A glutamate sits wedged between a phenylalanine and an isoleucine in the sequence of our target, a putative non-specific serine/threonine protein kinase from Pentapetalae. It puts a negative charge on a loop right beside a row of strands rich in isoleucine and tyrosine. Across this mixed surface lies a minibinder of 73 residues in three helices, which we follow through a ranked series of variants. All structures and outcomes here are computed, reflecting predicted interface quality with no experiment behind them.

The target sequence, which may be one domain of the protein: MYYYFNMRVLSSFSQSRNLKNNQLTGPIPSILTQIPNLKILDLAQNRFMGEIPRLLYWSEVLQYLGLRGNMLTGTLSTDMCQLTGLAYFDVRGNNLTGTIPDSIGNCTSFEILDLSYNQITGEIPYNIGFLQVATLSLQGNRLTGKIPEVIGLMQALAILDLSENELVGPIPPILGNLSFTGKLYLHGNKLSGSIPPELGNMSKLSYL

The starting binder: MNIIPTPESIVELIAERRRRKKEFRKAQKELAEGGLSEEERARNERIREEFFEFRKGFIEFFESEPFAEFLAD

A model of the two together, with the target as the first chain:
């Protein structure tokens, strides 16, 4: 059975489509990607299901993608970094699975990356350290392995949330190099060893 | 940051973030290379501090109650 959402584009000057906080269902229609000059797409807090449409990743103008609080499935696409204008990527609270792709580090335009409360597995890839985000939340997934030391080199970070996963091993002392990080969430994991004294160097830290 | 959330203000906030991030990277590079006058060094240090204050406000905006209401609306 073929379902089609009939969207009417009223103006080519519109920069946003906001359908958040409804009870919309079915797949995200790929035709939304054909809206010219669309800079903001907010579909948060609906009942959208299926995978994020691949055509969405070809936008050169999208700056804000809000998909939180839906029932989206599938994996994080290796094409997500083709969103070269995107600053805000939010898929919090969906049913995403699979791993964080090694190519994640190519998403250099991203400022806020929220993958929290999904079913993402595997280890945090080394290439996470190439991100230039101010906020990175991986909270509430099924991530395993050690915290990559490369995260201590991400000097743009203000908030790092790795809480509520299955991370193991020590807290890397190099995280103390995050001079501008104000909030670091590590709780709800399987971390071991002592708290590195280097964390005392984090003069902006207001929450640990 | 006392911004009323609208599609336009969010787009503008993101664009402002990008402009400040570019200036921050330039200032940080110049401070690392040296050879600056006292006034040039002071200007670049100010740019760095202003960027970090802006970034704090940027994150607080997206975590704020007005923005949560915007998302719920």
């Amino acid at each position: 059975m073929y379902y089609y959402f009939n969207m009417r584009v009223l103006s080519s000057f519109s920069q946003s489509r906001n359908l958040k906080n409804n009870q919309l269902t079915g797949p995200i229609p790929s035709i939304l990607t054909q809206i010219p000059n669309l800079k903001i797409l907010d579909l948060a807090q609906n009942r959208f299901m299926g995978e994020i449409p691949r055509l969405l990743y070809w936008s050169e103008v999208l700056q804000y993608l809000g998909l939180r609080g839906n029932m989206l499935t599938g994996t994080l696409s290796t094409d997500m970094c083709q969103l070269t204008g995107l600053a805000y990527f939010d898929v919090r609270g969906n049913n995403l699975t699979g791993t964080i792709p090694d190519s994640i580090g190519n998403c250099t335009s991203f400022e806020i990356l929220d993958l929290s409360y999904n079913q993402i597995t595997g280890e945090i890839p080394y290439n996470i350290g190439f991100l230039q985000v101010a906020t990175l939340s991986l909270q509430g997934n099924r991530l395993t392995g050690k915290i990559p030391e490369v995260i201590g080199l991400m000097q743009a970070l203000a908030i790092l949330d790795l809480s509520e996963n299955e991370l193991v091993g020590p807290i890397p002392p190099i995280l103390g190099n995050l001079s501008f990080t104000g909030k670091l969430y590590l709780h709800g994991n399987k971390l071991s060893g002592s708290i590195p004294p280097e964390l005392g160097n984090m003069s902006k830290l207001s929450y640990l | 940051m006392n911004i009323i959330p609208t599609p336009e203000s969010i787009v503008e906030l993101i664009a402002e973030r990008r402009r400040r991030k570019k200036e921050f990277r330039k200032a940080q590079k110049e401070l690392a290379e040296g050879g600056l006058s006292e006034e040039e060094r002071a200007r670049n240090e100010r740019i760095r501090e202003e960027f970090f204050e802006f970034r704090k406000g940027f994150i607080e905006f997206f975590e704020s109650e007005p923005f949560a209401e915007f998302l719920a609306d």

That glutamate is Glu111, and it forms salt bridges with Arg17 and Lys21 on the binder's first helix. From the second helix, Phe58, Ile59 and Phe62 cover a patch that includes the target's Tyr64, Tyr88, Ile112 and Ile159, while the third helix brings Phe67 against Tyr64. Each trial edits the working design, meaning the best so far, and edits carry forward only when they improve on it.

What happens with Ile10→Val in the first helix and Phe58→Arg in the second? Predicted affinity falls. In the working design, Ile10 rests on the target's Ile40 and Tyr64, and Phe58 on its Ile112. The variant cannot be placed reliably, so its contacts are unknown. A charge against Ile112 seems a poor match, but the shorter side chain at position 10 could also contribute.

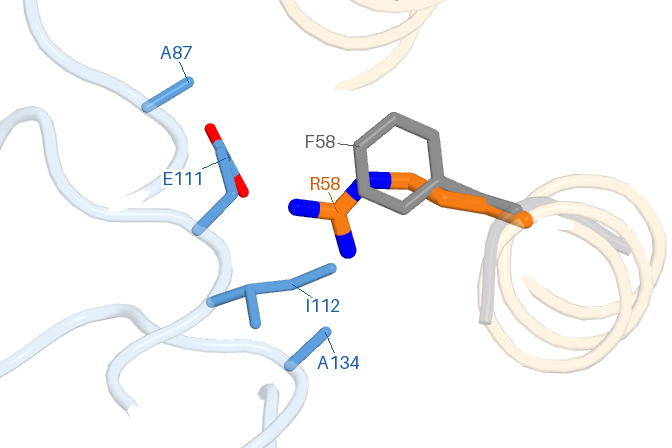
Phe58→Arg laid onto the earlier design's pose, with the old side chain in gray, the new one in orange and the target's Ala87, Glu111, Ile112 and Ala134 in blue. Here and below, any dashes link polar atoms that lie close in one sampled model; the text counts only contacts that most of the models share.

How do Arg18→Lys and Ala72→Leu fare together? They are predicted to be tolerated, with no real gain. Arg18, in the first helix, hydrogen-bonds to the backbone of the target's Gly85. In a shifted pose, lysine bonds to the backbone of Ser109 and leans on Glu111, perhaps an even trade. Near the binder's end, Leu72 loses alanine's backbone hydrogen bond to target Asn21 and only grazes Gln45.

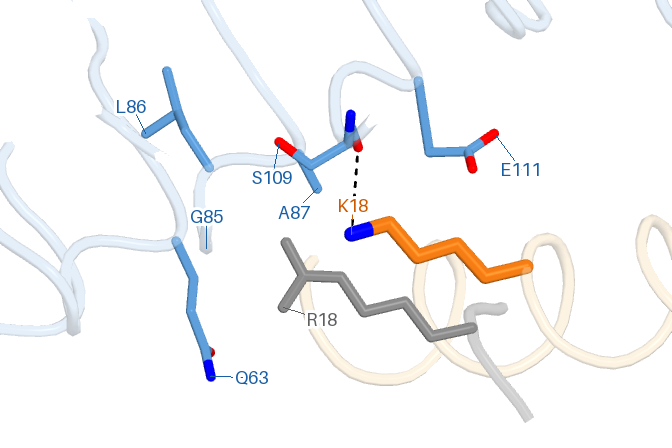
Arg18→Lys beside the target's Gly85, Leu86, Ser109 and Glu111.

What about Pro7→Val with Arg25→Leu, both in the first helix? This variant scores far above the start and becomes the working design. Proline hardly reaches the target's Ile40, whereas valine settles against Ile40, Gln15 and Ser16. Leu25 packs against target Gln132, to which arginine had made a hydrogen bond. The pose shifts too, bringing the binder's Arg17 onto Ala134 and its Arg18 onto Ser109. Better nonpolar packing is a plausible cause, though neither edit can be credited alone.

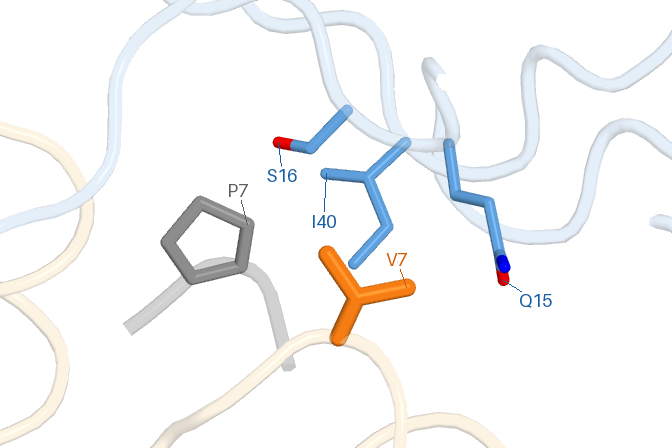
Pro7→Val with the target's Gln15, Ser16 and Ile40.

What does Arg18→Thr do on this new background? It is predicted to destabilize the complex. Arg18 now hydrogen-bonds to the target backbone at Gly85, Leu86 and Ser109 and forms a salt bridge with Glu111. Threonine manages only a hydrogen bond to Glu111, and the pose moves. Since lysine was tolerated earlier, this position appears to suit a long, positively charged side chain.

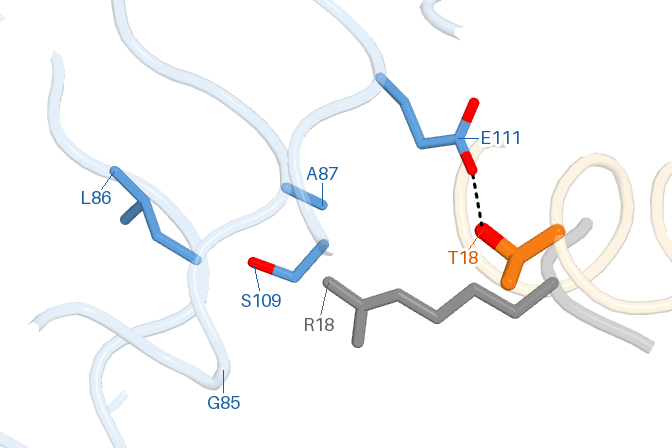
Arg18→Thr among the target's Gly85, Leu86, Ser109 and Glu111.

Further along the first helix, what comes of Phe24→Tyr and Gln28→Arg? Predicted affinity falls sharply. In the working design, Phe24 lies against the target's Gln155 and Phe180, and Gln28 hydrogen-bonds to Gln155. After the edits the binder shifts, Tyr24 has no lasting contact and Arg28 merely brushes Gln155. Tyrosine's extra hydroxyl may be hard to accommodate, although the arginine could share the blame.

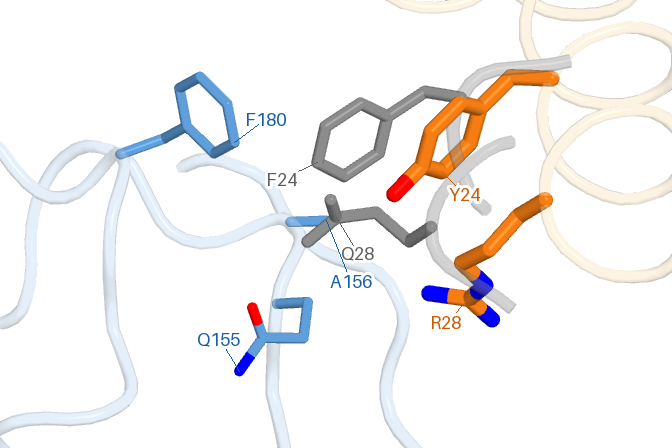
Phe24→Tyr and Gln28→Arg near the target's Gln155, Ala156 and Phe180.

How does the second helix take Arg48→Met? The variant scores about level with the working design, which stays as it is. Both side chains rest on the target's Phe180, suggesting that this contact uses arginine's hydrocarbon stem and has little need of its charge.

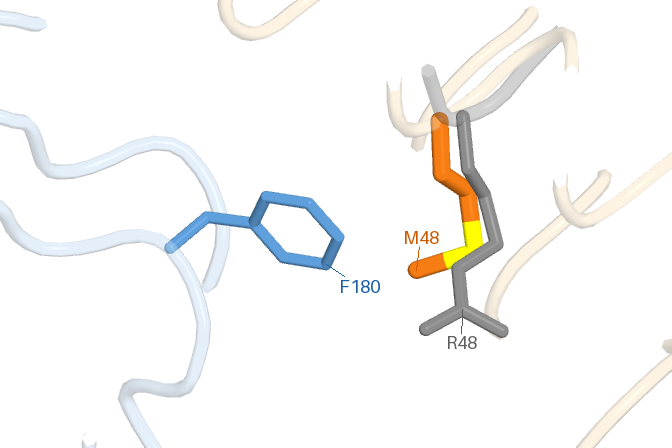
Arg48→Met next to the target's Phe180.

What follows from Phe58→Met and Glu63→Gln in the same helix? The binder is far less likely to bind, by the model. Phe58 had covered the target's Glu111 and Ile112, while Glu63 only skimmed Ile159. No trustworthy pose emerges for the variant. Swapping a rigid ring for a flexible chain is the likelier culprit, but the lost charge is not tested separately.

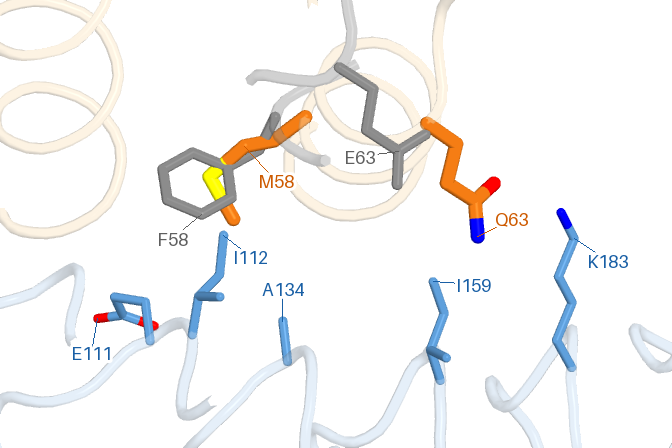
Phe58→Met and Glu63→Gln with the target's Glu111, Ile112, Ile159 and Lys183.

What if Phe24→Gln is paired with Gln28→Lys? The pair is predicted to be severely damaging. Neither new residue holds on to the target, so the old side chains' contacts with Gln155 and Phe180 disappear. Back along the helix, the binder's Arg18 also loses its hydrogen bonds to the backbone of Leu86 and Ser109. This end of the helix may help hold the rest in register.

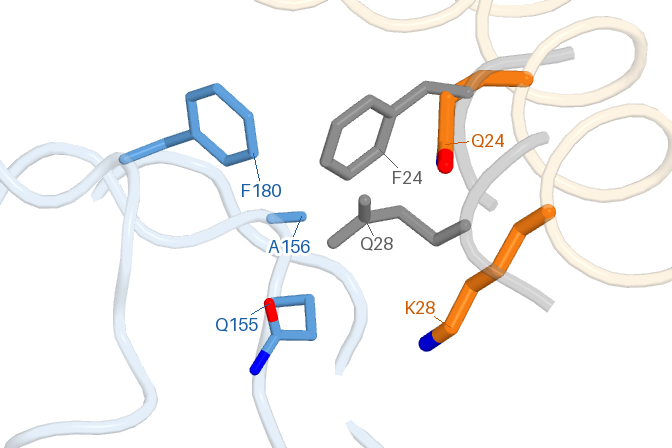
Phe24→Gln and Gln28→Lys beside the target's Gln155, Ala156 and Phe180.

Where do Leu25→Lys and Phe62→Trp leave the binder? It scores far below the working design. Leu25 had leaned on the target's Gln132, and Phe62 had nestled among Tyr64, Tyr88 and Ile112. Tryptophan might be too bulky for that niche, or lysine a poor substitute for leucine, but the variant's placement is too uncertain to tell.

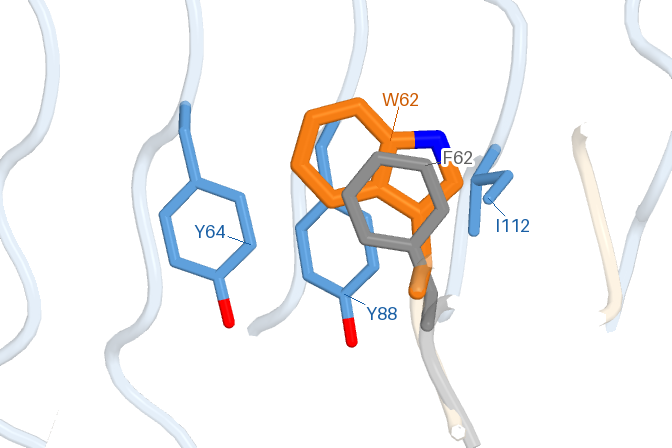
Phe62→Trp with the target's Tyr64, Tyr88 and Ile112.

And Phe62→Leu, together with Glu69→Asp in the third helix? Predicted affinity falls. Leucine still meets the target's Tyr88 and Ile112 but no longer reaches Tyr64. Position 69 goes from no regular contact to a faint one with the target's own Arg17. The lost ring-to-ring packing is the more natural explanation, though the edits are not separated.

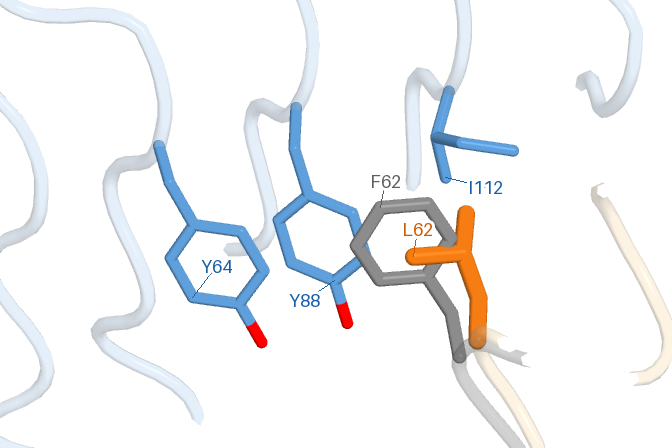
Phe62→Leu among the target's Tyr64, Tyr88 and Ile112.

What is the effect of Phe52→Gly in the second helix? It is predicted to be tolerated, and the working design is unchanged. Phe52 lies against the target's Phe180 and Lys204, while glycine keeps only a trace of the Phe180 contact. Far away, the binder's Leu71 picks up target Asn18, which may compensate. A ring can sit in the interface and still be dispensable.

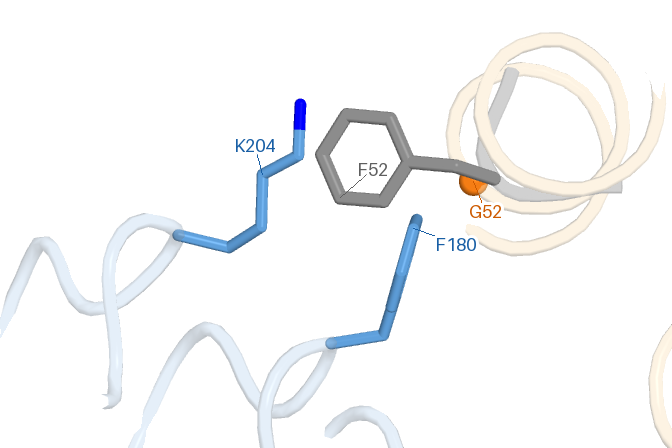
Phe52→Gly near the target's Phe180 and Lys204.

One helical turn away, how does Arg48→Gly fare? It is predicted to stabilize the complex and joins the working design. Glycine gives up nearly all of arginine's contact with the target's Phe180. Elsewhere, the binder's Arg55 gains packing against Ala156 and its Gln28 loses the hydrogen bond to Gln155. As methionine made no difference here, removing bulk may let the neighbors settle, but the contacts do not clearly explain the gain.

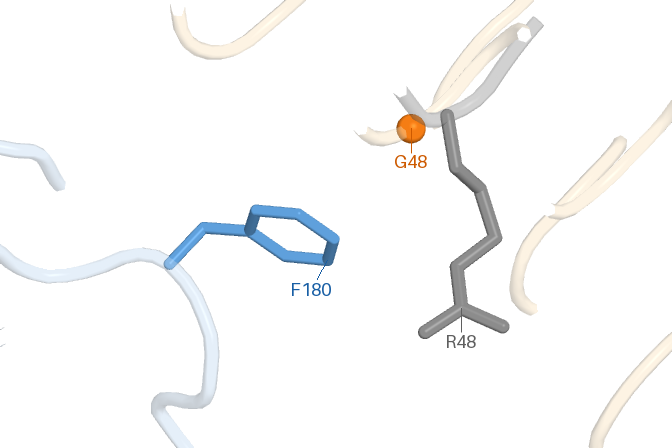
Arg48→Gly beside the target's Phe180.

What do Glu8→Leu and Ile59→Met bring? They are predicted to destabilize the complex greatly. Position 8, in the first helix, has no consistent target partner before or after. Ile59 fits against the target's Ala134 and Ile159, whereas methionine only grazes these and nearby Thr135 and Ala158. A compact, branched side chain probably fills this spot better, though an indirect effect of Leu8 cannot be excluded.

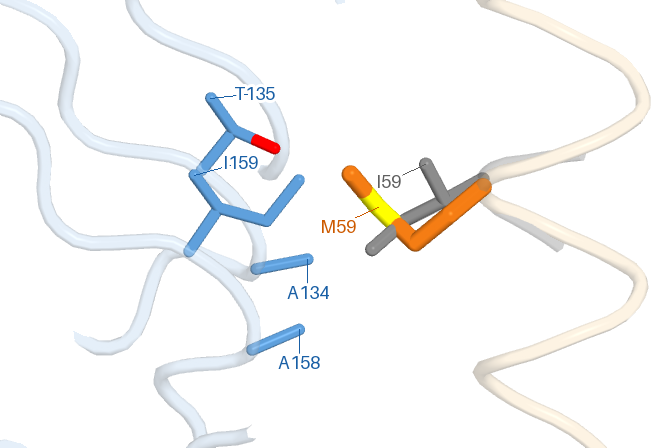
Ile59→Met with the target's Ala134, Thr135, Ala158 and Ile159.

What does Gln28→Lys do by itself? The variant scores below the working design. Gln28 now makes only glancing contact with the target's Gln155 and Phe180, and lysine adds hydrogen bonds to Gln155 and Ser179, so the contacts do not account for the loss. The drop is smaller than when this edit came with Phe24→Gln, hinting that the ring mattered there, although the backgrounds differ at position 48.

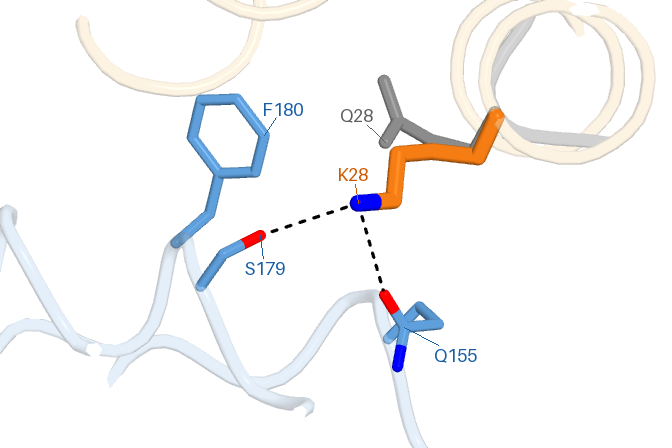
Gln28→Lys near the target's Gln155, Ser179 and Phe180.

How about Val11→Leu, early in the first helix? By the model, the binder is less likely to bind. Valine touches the target's Gln63, and leucine extends to Lys39 and Ile40 as well. Meanwhile, the binder's Val7 loses Lys39 and its Phe70 loses Ile40. The larger side chain seems to take space that its neighbors were already using.

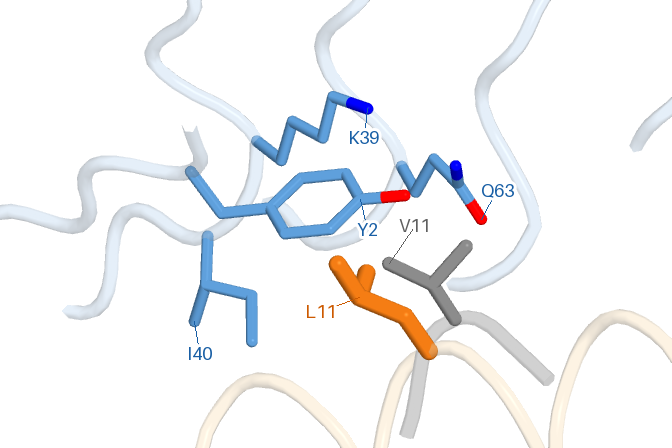
Val11→Leu beside the target's Lys39, Ile40 and Gln63.

What happens when Val7→Met accompanies Phe24→Arg? Predicted affinity falls steeply. Methionine keeps valine's contact with the target's Ile40 and exchanges Lys39 for Val9. Arg24 finds no stable partner where phenylalanine had Gln155 and Phe180, and the pose shifts. Every replacement of Phe24 so far loses those contacts and comes with a large drop, which implicates the ring even though it is never edited alone.

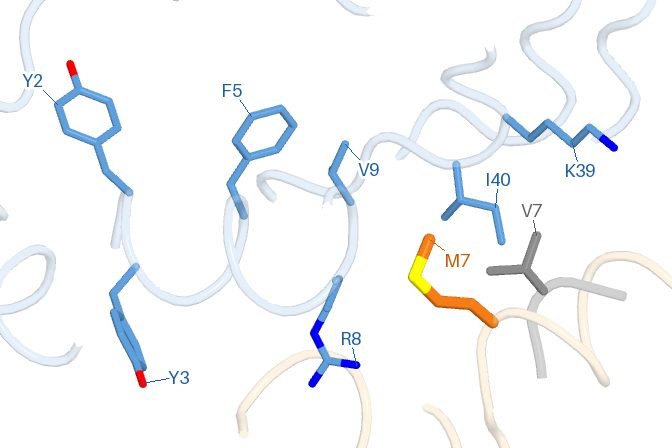
Val7→Met with the target's Val9, Lys39 and Ile40.

How does the binder respond to Phe58→Leu and Ala72→Asn? The combination is predicted to be very damaging. Leucine fails to keep the ring's contacts with the target's Glu111 and Ile112, and the neighboring Ile59 comes away from target Ala134 and Ile159. Asn72 gives up only a marginal contact with target Asn18. The likely reading is that position 58 needs phenylalanine's reach and flat shape as well as its hydrophobicity.

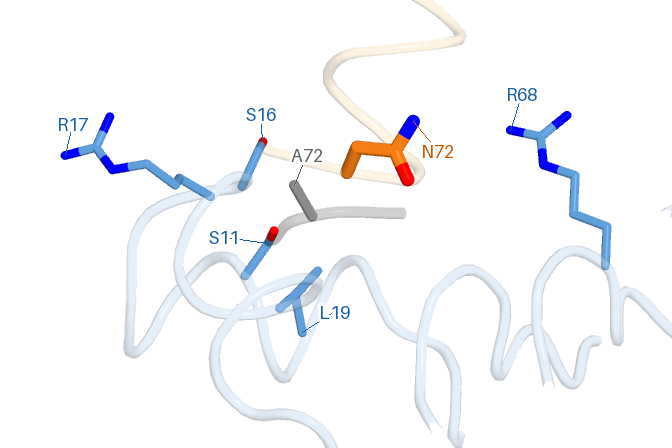
Ala72→Asn near the target's Ser16, Arg17, Leu19 and Arg68.

What comes of Arg55→Thr in the second helix and Asp73→Gln at the binder's tail? They are predicted to be advantageous, and both are kept. Arg55 lies across the target's Ala134, Ala156, Ala158 and Phe180 and hydrogen-bonds to the backbone there, while threonine just brushes Ala134 and Ala158. Gln73 lightly meets target Tyr4 and Asn6, where aspartate had no settled partner. Contacts alone do not explain this result. Burying arginine's charge may cost more than its bonds repay, or the neutral side chain at the tail may help.

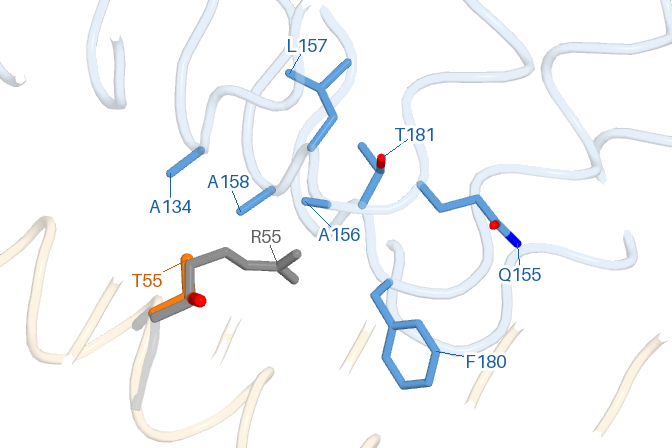
Arg55→Thr among the target's Ala134, Ala156, Ala158 and Phe180.

That variant is the best of the series. It carries Pro7→Val, Arg25→Leu, Arg48→Gly, Arg55→Thr and Asp73→Gln, scores far above the start and has a confidently predicted interface.

Its sequence: MNIIPTVESIVELIAERRRRKKEFLKAQKELAEGGLSEEERARNERIGEEFFEFTKGFIEFFESEPFAEFLAQ

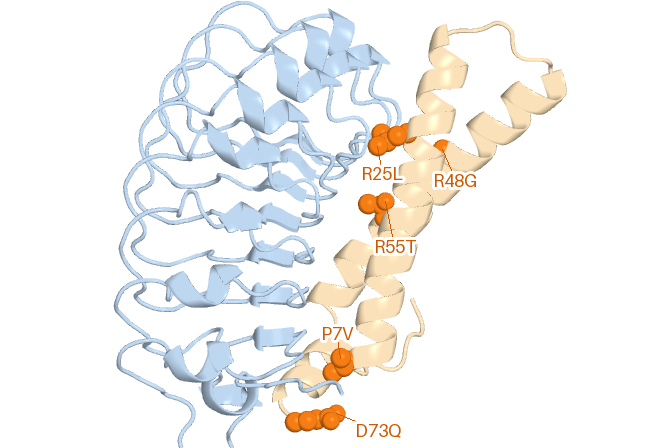
The whole final complex, with the target in pale blue, the binder in pale orange and the side chains that differ from the start as orange spheres.

For this target, the predictions favor a binder that meets Glu111 with positive charge and covers the surrounding surface with closely fitted nonpolar side chains. The binder's Arg17, Arg18 and Lys21 supply the charge. Only position 18 is varied among them, and it appears to need a basic side chain long enough to reach the target's loop backbone.

The packing seems to depend on the binder's Phe24 against Gln155 and Phe180, Phe58 against Glu111 and Ile112, Ile59 against Ala134 and Ile159, and Phe62 against Tyr64 and Tyr88, although that evidence comes from paired edits. The predictions also favor valine at binder position 11, and Val7 together with Leu25. Small residues suit position 48 and, alongside Gln73, position 55, while the ring at 52 is optional.

The changes to avoid, by the model, are replacing the phenylalanines at 24, 58 and 62, even with close relatives, shortening position 18, and putting leucine at 11, lysine at 28 or probably methionine at 59. On this surface, the predictions reward the fit of a few key side chains more reliably than they reward added contacts.